The target is a YD repeat-containing protein from Antricoccus suffuscus, possibly a single domain of it: MRTADTDATYYRTAATMAYPCGRLLRVTDDGTLAVYDQQQWRALGRAADVPDGAHAITAREASERVGQNA

The starting binder is a nanobody of 125 residues, numbered sequentially along the chain: QVQLVESGGGSVQAGGSLRLSCAASGQTSSIYYMGWFRQAPGKEREGVAALNTVIGKTYYADSVKGRFTVSLDNAKNTVYLQMNSLKPEDTALYYCAALDATTTLPLRPSAYNYWGQGTQVTVSA

Computed backbone of the complex, before any changes:
């Protein structure tokens, strides 16, 4: 987890039923796992729930993904 | 709107296996959970198994843990319930359900917004 510019770690999930390019996940310092959906972060669970097929991404990559979905 | 169609129900002797399928169509991108529920005559509908579609986490009722497996084939928009070591008390009408919101109680029937029409599972002694 990198804290220089953010308090969060970001991931992209593997393909799902409706998302062939995966979904954007965030784990904040308090251990909350959330997905970016409809311009909001929605809590789903805890850091340990990050799926095995997810890939860590940088905060810059996450910001670009949010802009594409805005 | 999401449409759910179950299949795979039938009759089997105790100790046998069945695999239920639930094909989802419509606005499936909004679905956070898919689950299997069952209702025997004179009883309330109960949660059997559920899956979070975003993170892949699965949930099971204690009565089926180790015997039933829920899984997702996202290429076919289909959720499965593999039922092994079936018992007469598993006899029920089995429903597929979907939820377009987050929940802390993924096995509670009252949490779910979309329901299939059900498929009968009958397990003979």
């Amino acid at each position: 987890m990198r804290t220089a510019d953010t308090d969060a770690t970001y991931y992209r999930t593997a393909a799902t039923m409706a998302y062939p390019c995966g979904r954007l996940l965030r784990v904040t310092d308090d251990g909350t796992l959330a997905v970016y959906d409809q311009q909001q972060w929605r809590a789903l669970g805890r850091a340990a729930d990050v799926p095995d097929g997810a890939h860590a991404i940088t905060a810059r990559e996450a910001s670009e993904r949010v802009g594409q979905n805005a | 709107q999401v449409q759910l169609v179950e299949s795979g129900g039938g009759s089997v002797q105790a100790g046998g296996s069945l695999r239920l399928s639930c094909a989802a169509s419509g606005q499936t991108s909004s679905i956070y959970y898919m689950g299997w529920f069952r209702q025997a005559p004179g009883k309330e509908r109960e949660g059997v198994a559920a899956l979070n579609t975003v993170i892949g986490k699965t949930y099971y009722a204690d009565s089926v843990k180790g015997r039933f497996t829920v899984s997702l084939d996202n290429a076919k928009n289909t959720v499965y319930l593999q039922m092994n070591s079936l018992k007469p008390e598993d006899t029920a009408l089995y429903y597929c359900a979907a939820l377009d919101a987050t929940t802390t109680l993924p096995l509670r029937p009252s949490a779910y917004n979309y329901w299939g029409q059900g498929t009968q599972v009958t397990v003979s002694a």

The site spans a target loop from Ala15 to Tyr19, a set of strands bearing Arg23, Leu25, Leu33, Val35, Asp37 and Arg42 to Leu44, and Asp49 in a nearby helix. The nanobody approaches it mainly through CDR1 and CDR2. All structures and binding outcomes here come from computation, not experiment. Each design is compared with its parent, the best design up to that point.

The first design is Tyr32Lys. In CDR1, Tyr32 lies against the target's Val35, Asp37 and Leu44 and donates a hydrogen bond to Asp37. With this mutation, the binder is predicted to bind far less avidly. No reliable pose emerges. Lysine could in principle pair with the aspartate, but its flexible chain is probably a poor substitute for a flat ring over valine and leucine.

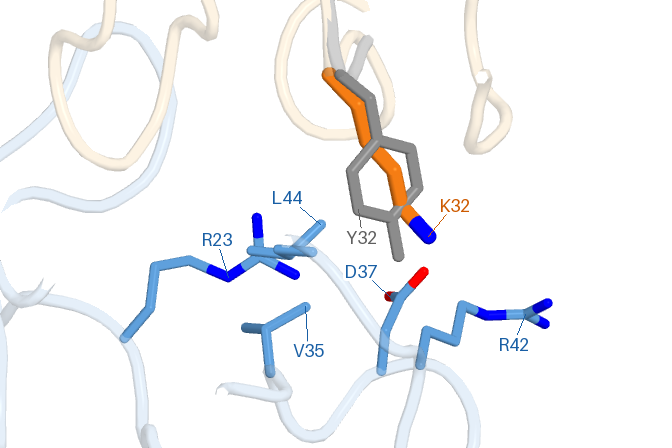
Tyr32Lys laid onto the parent's pose near target Val35, Asp37 and Leu44, with the old side chain gray, the new one orange and target residues blue. Only one of the repeated predictions is pictured each time, with dashes for its possible hydrogen bonds; the text follows the consensus of the predictions, so the two can differ.

Tyr32Val + Ile55Arg replaces the same tyrosine along with a CDR2 isoleucine that touches the target's Leu33, Leu44 and Pro51. The variant shows a large loss of predicted affinity, and its placement is uncertain. Valine lacks tyrosine's reach and hydroxyl, while arginine brings charge to a nonpolar patch. Either could be responsible.

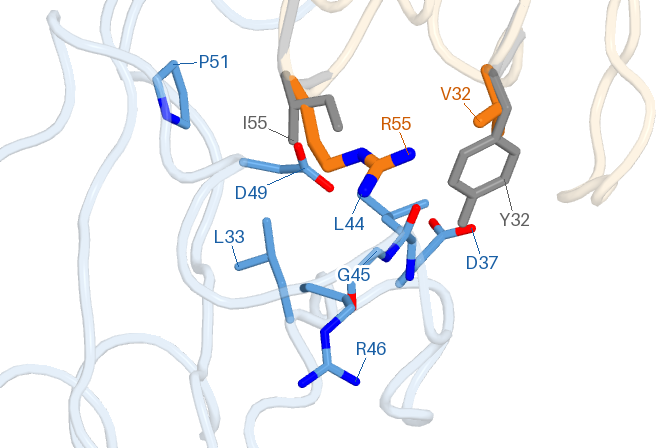
Tyr32Val + Ile55Arg laid onto the parent's pose near target Leu33, Asp37, Leu44 and Asp49.

In Thr53Pro + Thr102Val, the CDR2 threonine has no lasting target contact, and the CDR3 threonine only grazes the target's Arg42, Ala43 and Leu44. Once both mutations are made, the modelled interaction is undermined and no dependable pose remains. Proline may distort the backbone leading into Val54 and Ile55, although this pair cannot establish that.

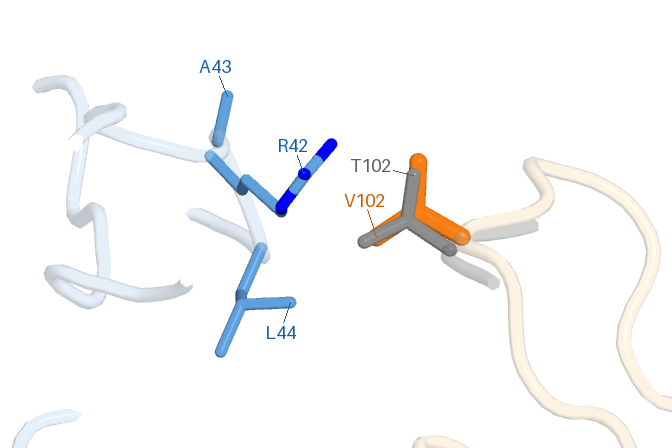
Thr102Val beside target Arg42, Ala43 and Leu44.

Thr104Asp alters a CDR3 residue that makes no consistent contact with the target. For predicted binding, the mutation is inconsequential. The aspartate also stays clear, so its charge presumably faces solvent. The starting design remains the parent.

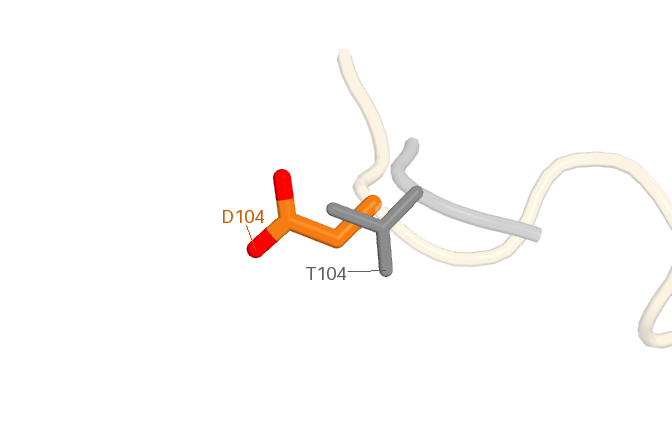
Thr104Asp, with no target residue close enough to be drawn.

Val54Leu enlarges a CDR2 residue nestled against the target's Arg23, Val35 and Leu44. Taken on its own, it appears to disfavor binding strongly in the model, which finds no convincing complex. Both residues are hydrophobic, so shape is the likely issue: valine branches at the beta carbon, whereas leucine branches one carbon farther out.

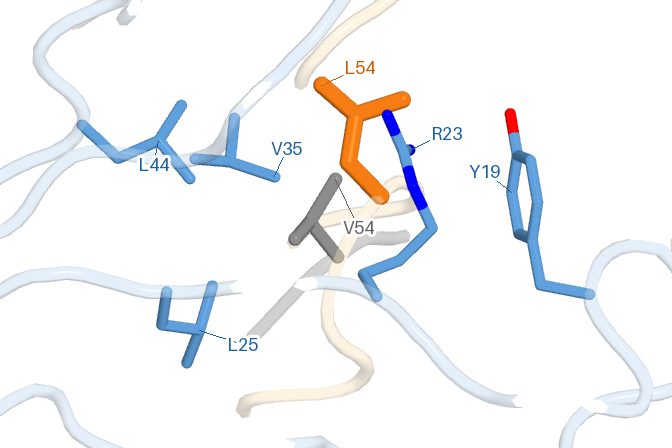
Val54Leu among target Arg23, Leu25, Val35 and Leu44.

Tyr32Leu + Val54Ile changes the two binder residues that share the target's Val35 and Leu44. With this pair, the binder is expected to bind much more weakly, and it adopts no well-defined pose. Leucine cannot hydrogen-bond to Asp37, a plausible cause, but the effect of Ile54 cannot be separated from it.

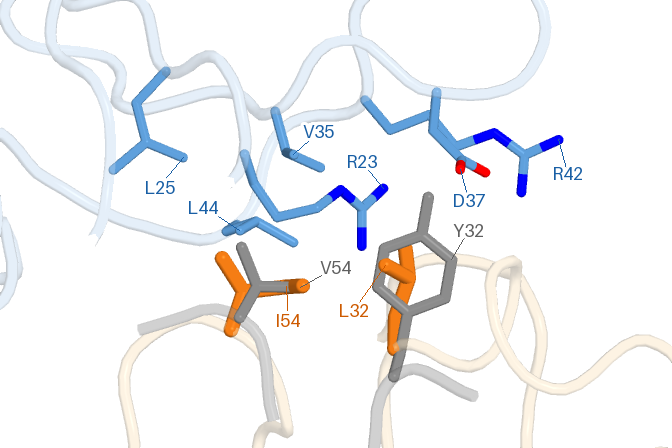
Tyr32Leu + Val54Ile near target Arg23, Val35, Asp37 and Leu44.

Ser29Asn concerns a CDR1 residue that rests on the target's Tyr19 and forms a backbone hydrogen bond with it. The variant's predicted affinity is on a par with the parent's. Asparagine keeps both contacts, as is reasonable when the bond depends on the main chain. Serine is retained.

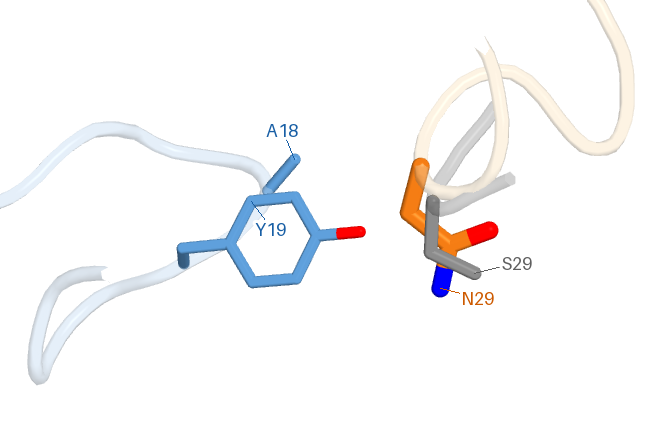
Ser29Asn beside target Ala18 and Tyr19.

Thr28His + Lys57Pro combines a CDR1 position that has no regular target contact with a CDR2 lysine that forms a salt bridge to the target's Asp49. The two mutations weaken the computed interaction and leave the pose unresolved. Proline removes the charge and restricts the backbone, though the histidine may also contribute.

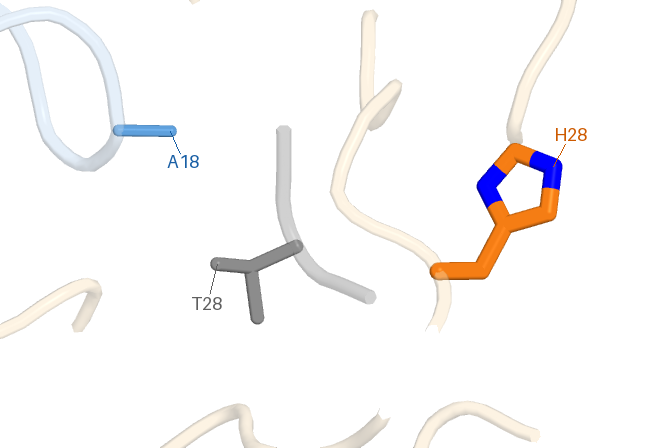
Thr28His laid onto the parent's pose beside target Ala18.

Tyr32Gly removes the whole side chain that covers the target's Val35 and Leu44 and bonds to Asp37. For predicted binding, this is very harmful, and no credible complex forms. Glycine probably leaves a gap and loosens CDR1. Together with the lysine result, it suggests that the tyrosine is an anchor.

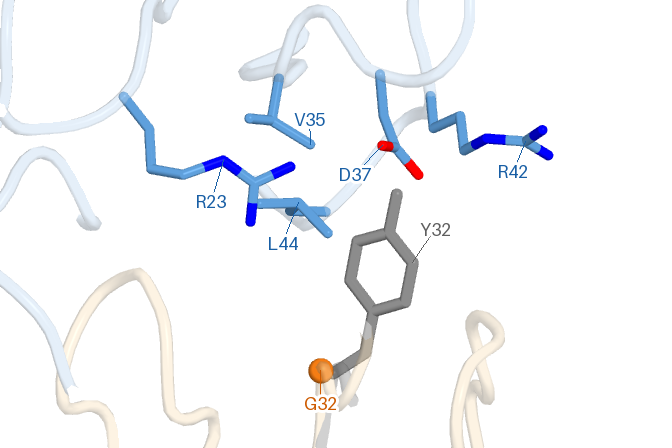
Tyr32Gly laid onto the parent's pose near target Val35, Asp37 and Leu44.

Ile55Trp + Thr102Trp places indole rings at the contact with the target's Leu33, Leu44 and Pro51 and at the CDR3 fringe near Arg42. Taken together, they appear to disfavor modelled binding heavily. The binder has no settled position, perhaps because one or both rings are too bulky for the space.

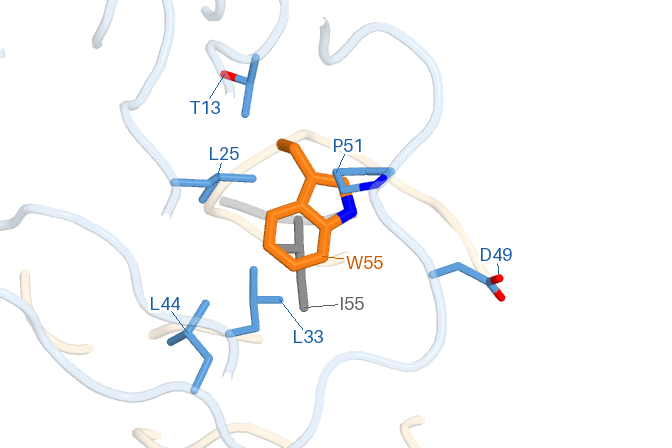
Ile55Trp near target Leu25, Leu33, Leu44 and Pro51.

Thr53Ile + Val54Ile changes adjacent CDR2 residues, the first free of the target and the second touching its Arg23, Val35 and Leu44. With these mutations, the binder is predicted to bind more avidly. Ile54 keeps valine's partners, Ile53 makes no persistent contact, and Ile55 now also reaches the target's Leu25. Isoleucine adds a carbon while preserving beta branching, which may improve the fit at 54, though neither mutation is tested alone. This design becomes the parent.

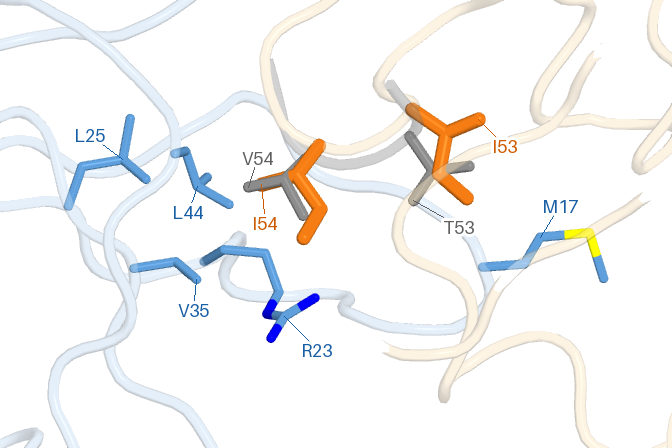
Thr53Ile + Val54Ile near target Met17, Arg23, Val35 and Leu44.

In Thr28Ile + Asn52His, the threonine still lacks a stable target contact, and the CDR2 asparagine only brushes the target's Leu44. The variant gains predicted affinity. Ile28 settles on the target's Met17 and Ala18, and the binder's Ile31, Met34 and Ile53 also gather around Met17. His52 stays marginal, while Ile55 loses Leu25 and Lys57 loses its salt bridge to Asp49. Burial of the methionine plausibly outweighs these losses, although the credit belongs to the pair. Both mutations are carried forward.

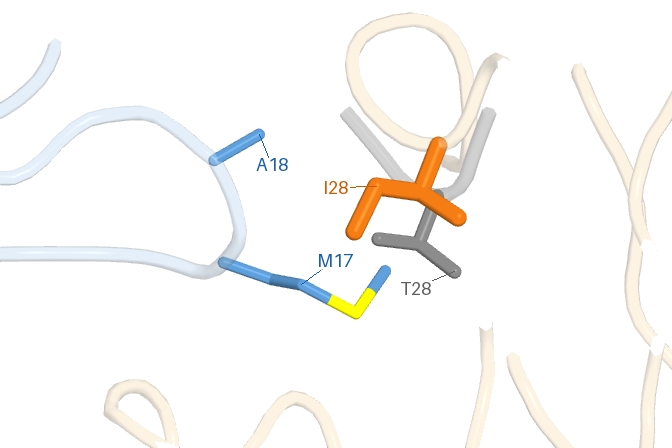
Thr28Ile against target Met17 and Ala18.

Thr102Val is now made alone, at a residue that skims the target's Ala43 and Leu44. The predicted interaction is preserved as in the parent, which is kept. Valine, similar in shape to threonine, remains just as peripheral, and Tyr32 regains a contact with the target's Val35. This points to proline as the problem in Thr53Pro + Thr102Val, though that design had a different parent.

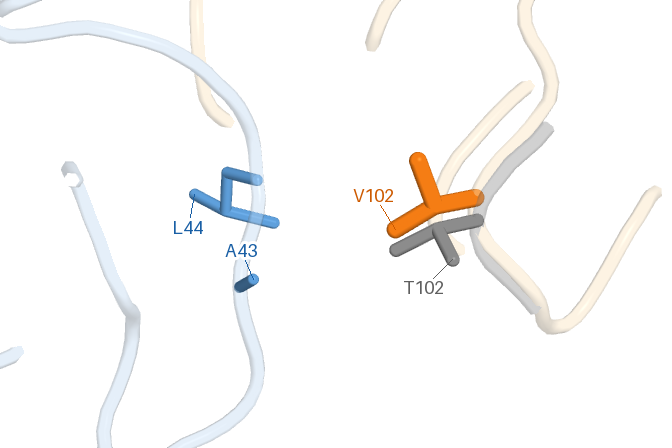
Thr102Val beside target Ala43 and Leu44.

Ile31Pro + Ile55Ala replaces a CDR1 residue touching the target's Met17 and a CDR2 residue that now lies against Leu44 and Asp49. The pair is very damaging to computed binding and yields no trustworthy pose. Proline may bend the loop just before Tyr32, and alanine offers little packing surface, but their shares are unknown.

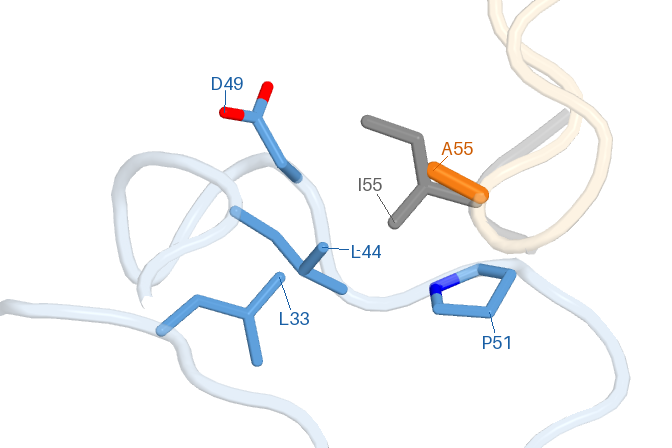
Ile55Ala laid onto the parent's pose near target Leu33, Leu44, Asp49 and Pro51.

Ile54Asn puts an amide where isoleucine meets the target's Val35 and Leu44. On its own, it appears to reduce predicted binding sharply, and the complex is no longer well defined. Asparagine is polar and, like leucine, lacks a beta branch, so it probably suits this patch in neither chemistry nor shape.

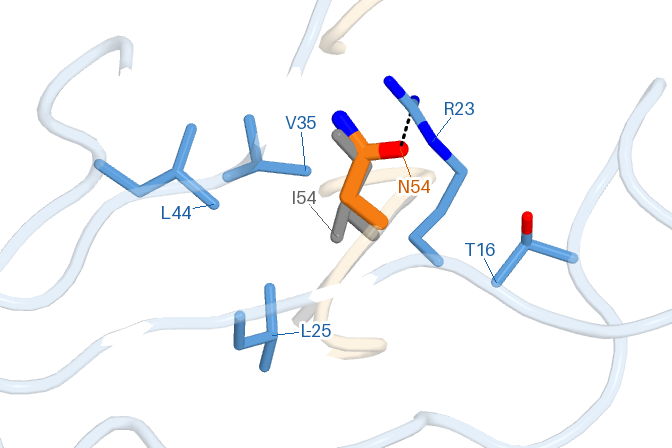
Ile54Asn among target Arg23, Leu25, Val35 and Leu44.

Ile55Arg is next made singly, at the contact with the target's Leu44 and Asp49. With it, the binder is expected to bind about as before. Arginine keeps both contacts and adds a salt bridge to Asp49, while Tyr32 again touches Val35. The cost of desolvating the charges may cancel the bridge's benefit. The parent keeps isoleucine.

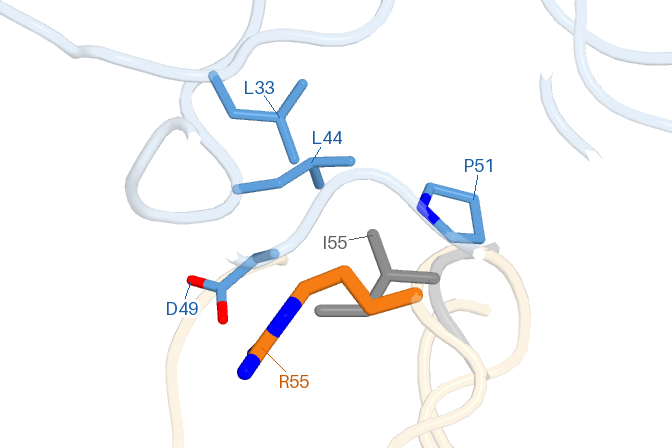
Ile55Arg near target Leu33, Leu44, Asp49 and Pro51.

Ile53Tyr + Ala101Tyr replaces a CDR2 residue that touches the target's Met17 and a CDR3 residue at the edge of Arg42. The variant loses predicted affinity. Tyr53 lies on the target's Ala18 and Tyr19, while Tyr101 finds no regular partner. The binder's Ile31 takes over the backbone bond to Tyr19 from Ser29, Ile54 reaches Tyr19, and framework Asn74 bonds to the Met17 backbone, but Ile31 and Met34 lose Met17. The ring at 53 may be displacing the target loop, though it is not tested alone.

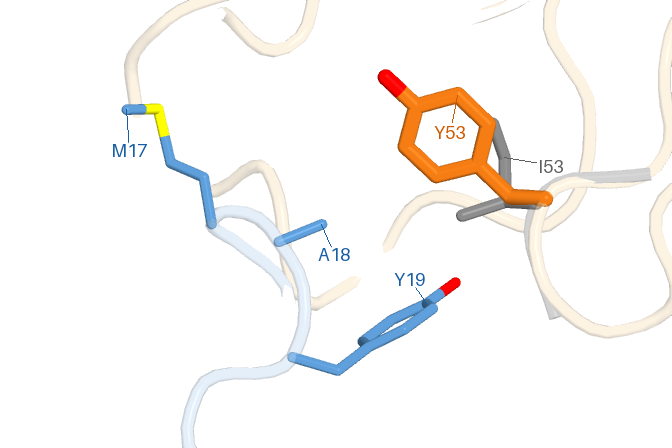
Ile53Tyr near target Met17, Ala18 and Tyr19.

Ile53Thr returns that same Met17 contact to its starting residue. Once the mutation is made, the modelled interaction is strengthened. Threonine only grazes the target's Thr16 and Met17, but framework Leu72 now meets Met17, framework Asn77 hydrogen-bonds to the Ala18 backbone, and Ser30 bonds to Asp37. The smaller side chain may let the target loop seat more closely. This design becomes the parent.

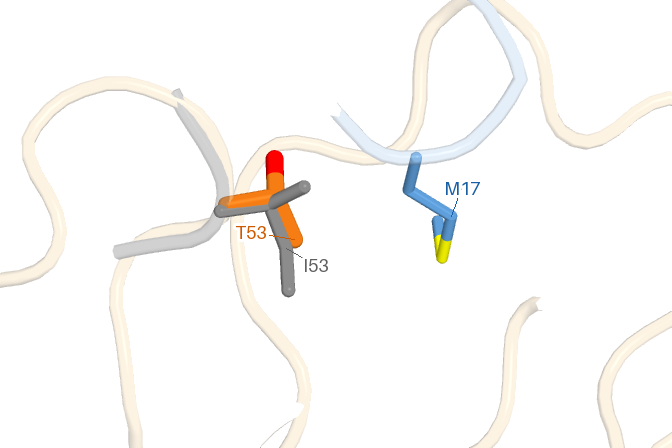
Ile53Thr beside target Met17.

Ser30Gly + Ile54Leu alters the CDR1 serine bonded to the target's Asp37 and the isoleucine against Val35 and Leu44. For predicted binding, the combination is severely harmful, leaving no reliable pose. Glycine gives up the hydroxyl, but the earlier Val54Leu result suggests that leucine could be enough to explain the loss.

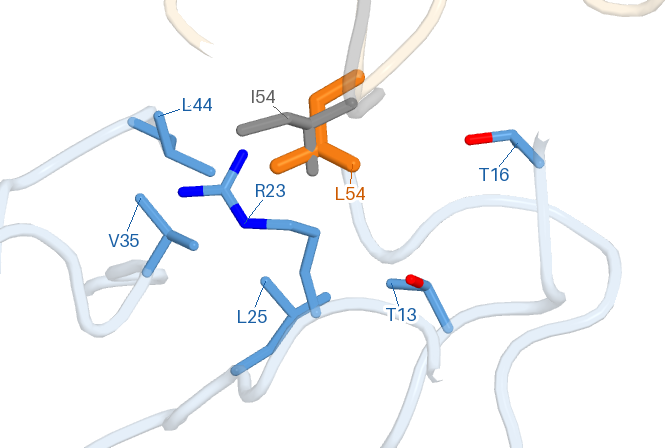
Ile54Leu among target Arg23, Leu25, Val35 and Leu44.

The best design overall therefore carries Thr28Ile + Asn52His + Val54Ile, with threonine restored at 53. It is predicted to bind far better than the starting nanobody, although its interface is modelled with only moderate confidence.

Its sequence is: QVQLVESGGGSVQAGGSLRLSCAASGQISSIYYMGWFRQAPGKEREGVAALHTIIGKTYYADSVKGRFTVSLDNAKNTVYLQMNSLKPEDTALYYCAALDATTTLPLRPSAYNYWGQGTQVTVSA

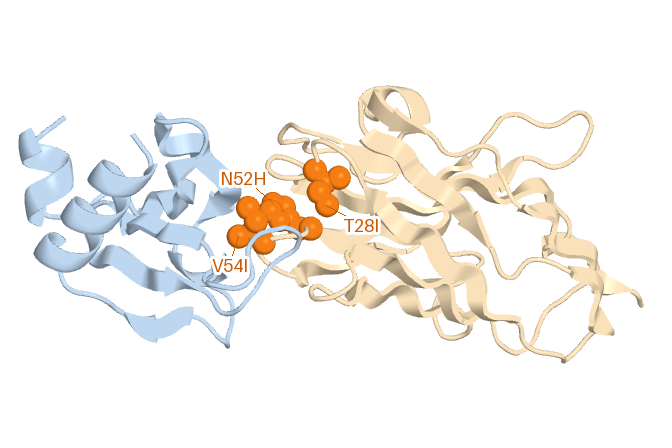
The whole final complex, with the target pale blue, the binder pale orange and the side chains that differ from the start as orange spheres.

The predictions favor a binder that holds two parts of this target. On the strands, they favor tyrosine at binder position 32, covering Leu44 and bonding to Asp37, with Ser30 as a second partner for that aspartate. Position 54 calls for a beta-branched hydrophobic residue, isoleucine or valine, against Val35 and Leu44. Position 55 accepts isoleucine or, in the later interface, arginine.

On the target loop, they favor a nonpolar enclosure for Met17, built from the binder's Ile28, Ile31, Met34 and Leu72. Hydrogen bonds from Asn74 and Asn77 to the loop's backbone, and from position 29 to Tyr19, complete the hold. With this enclosure in place, threonine is preferred to isoleucine at 53.

The predictions argue against replacing Tyr32 and against leucine or asparagine at 54. Prolines in CDR1 or CDR2 and added large aromatic residues also fare poorly, though they were tested only in pairs. A salt bridge to Asp49 appears optional, and the modest changes at CDR3 positions 102 and 104 bring no predicted gain.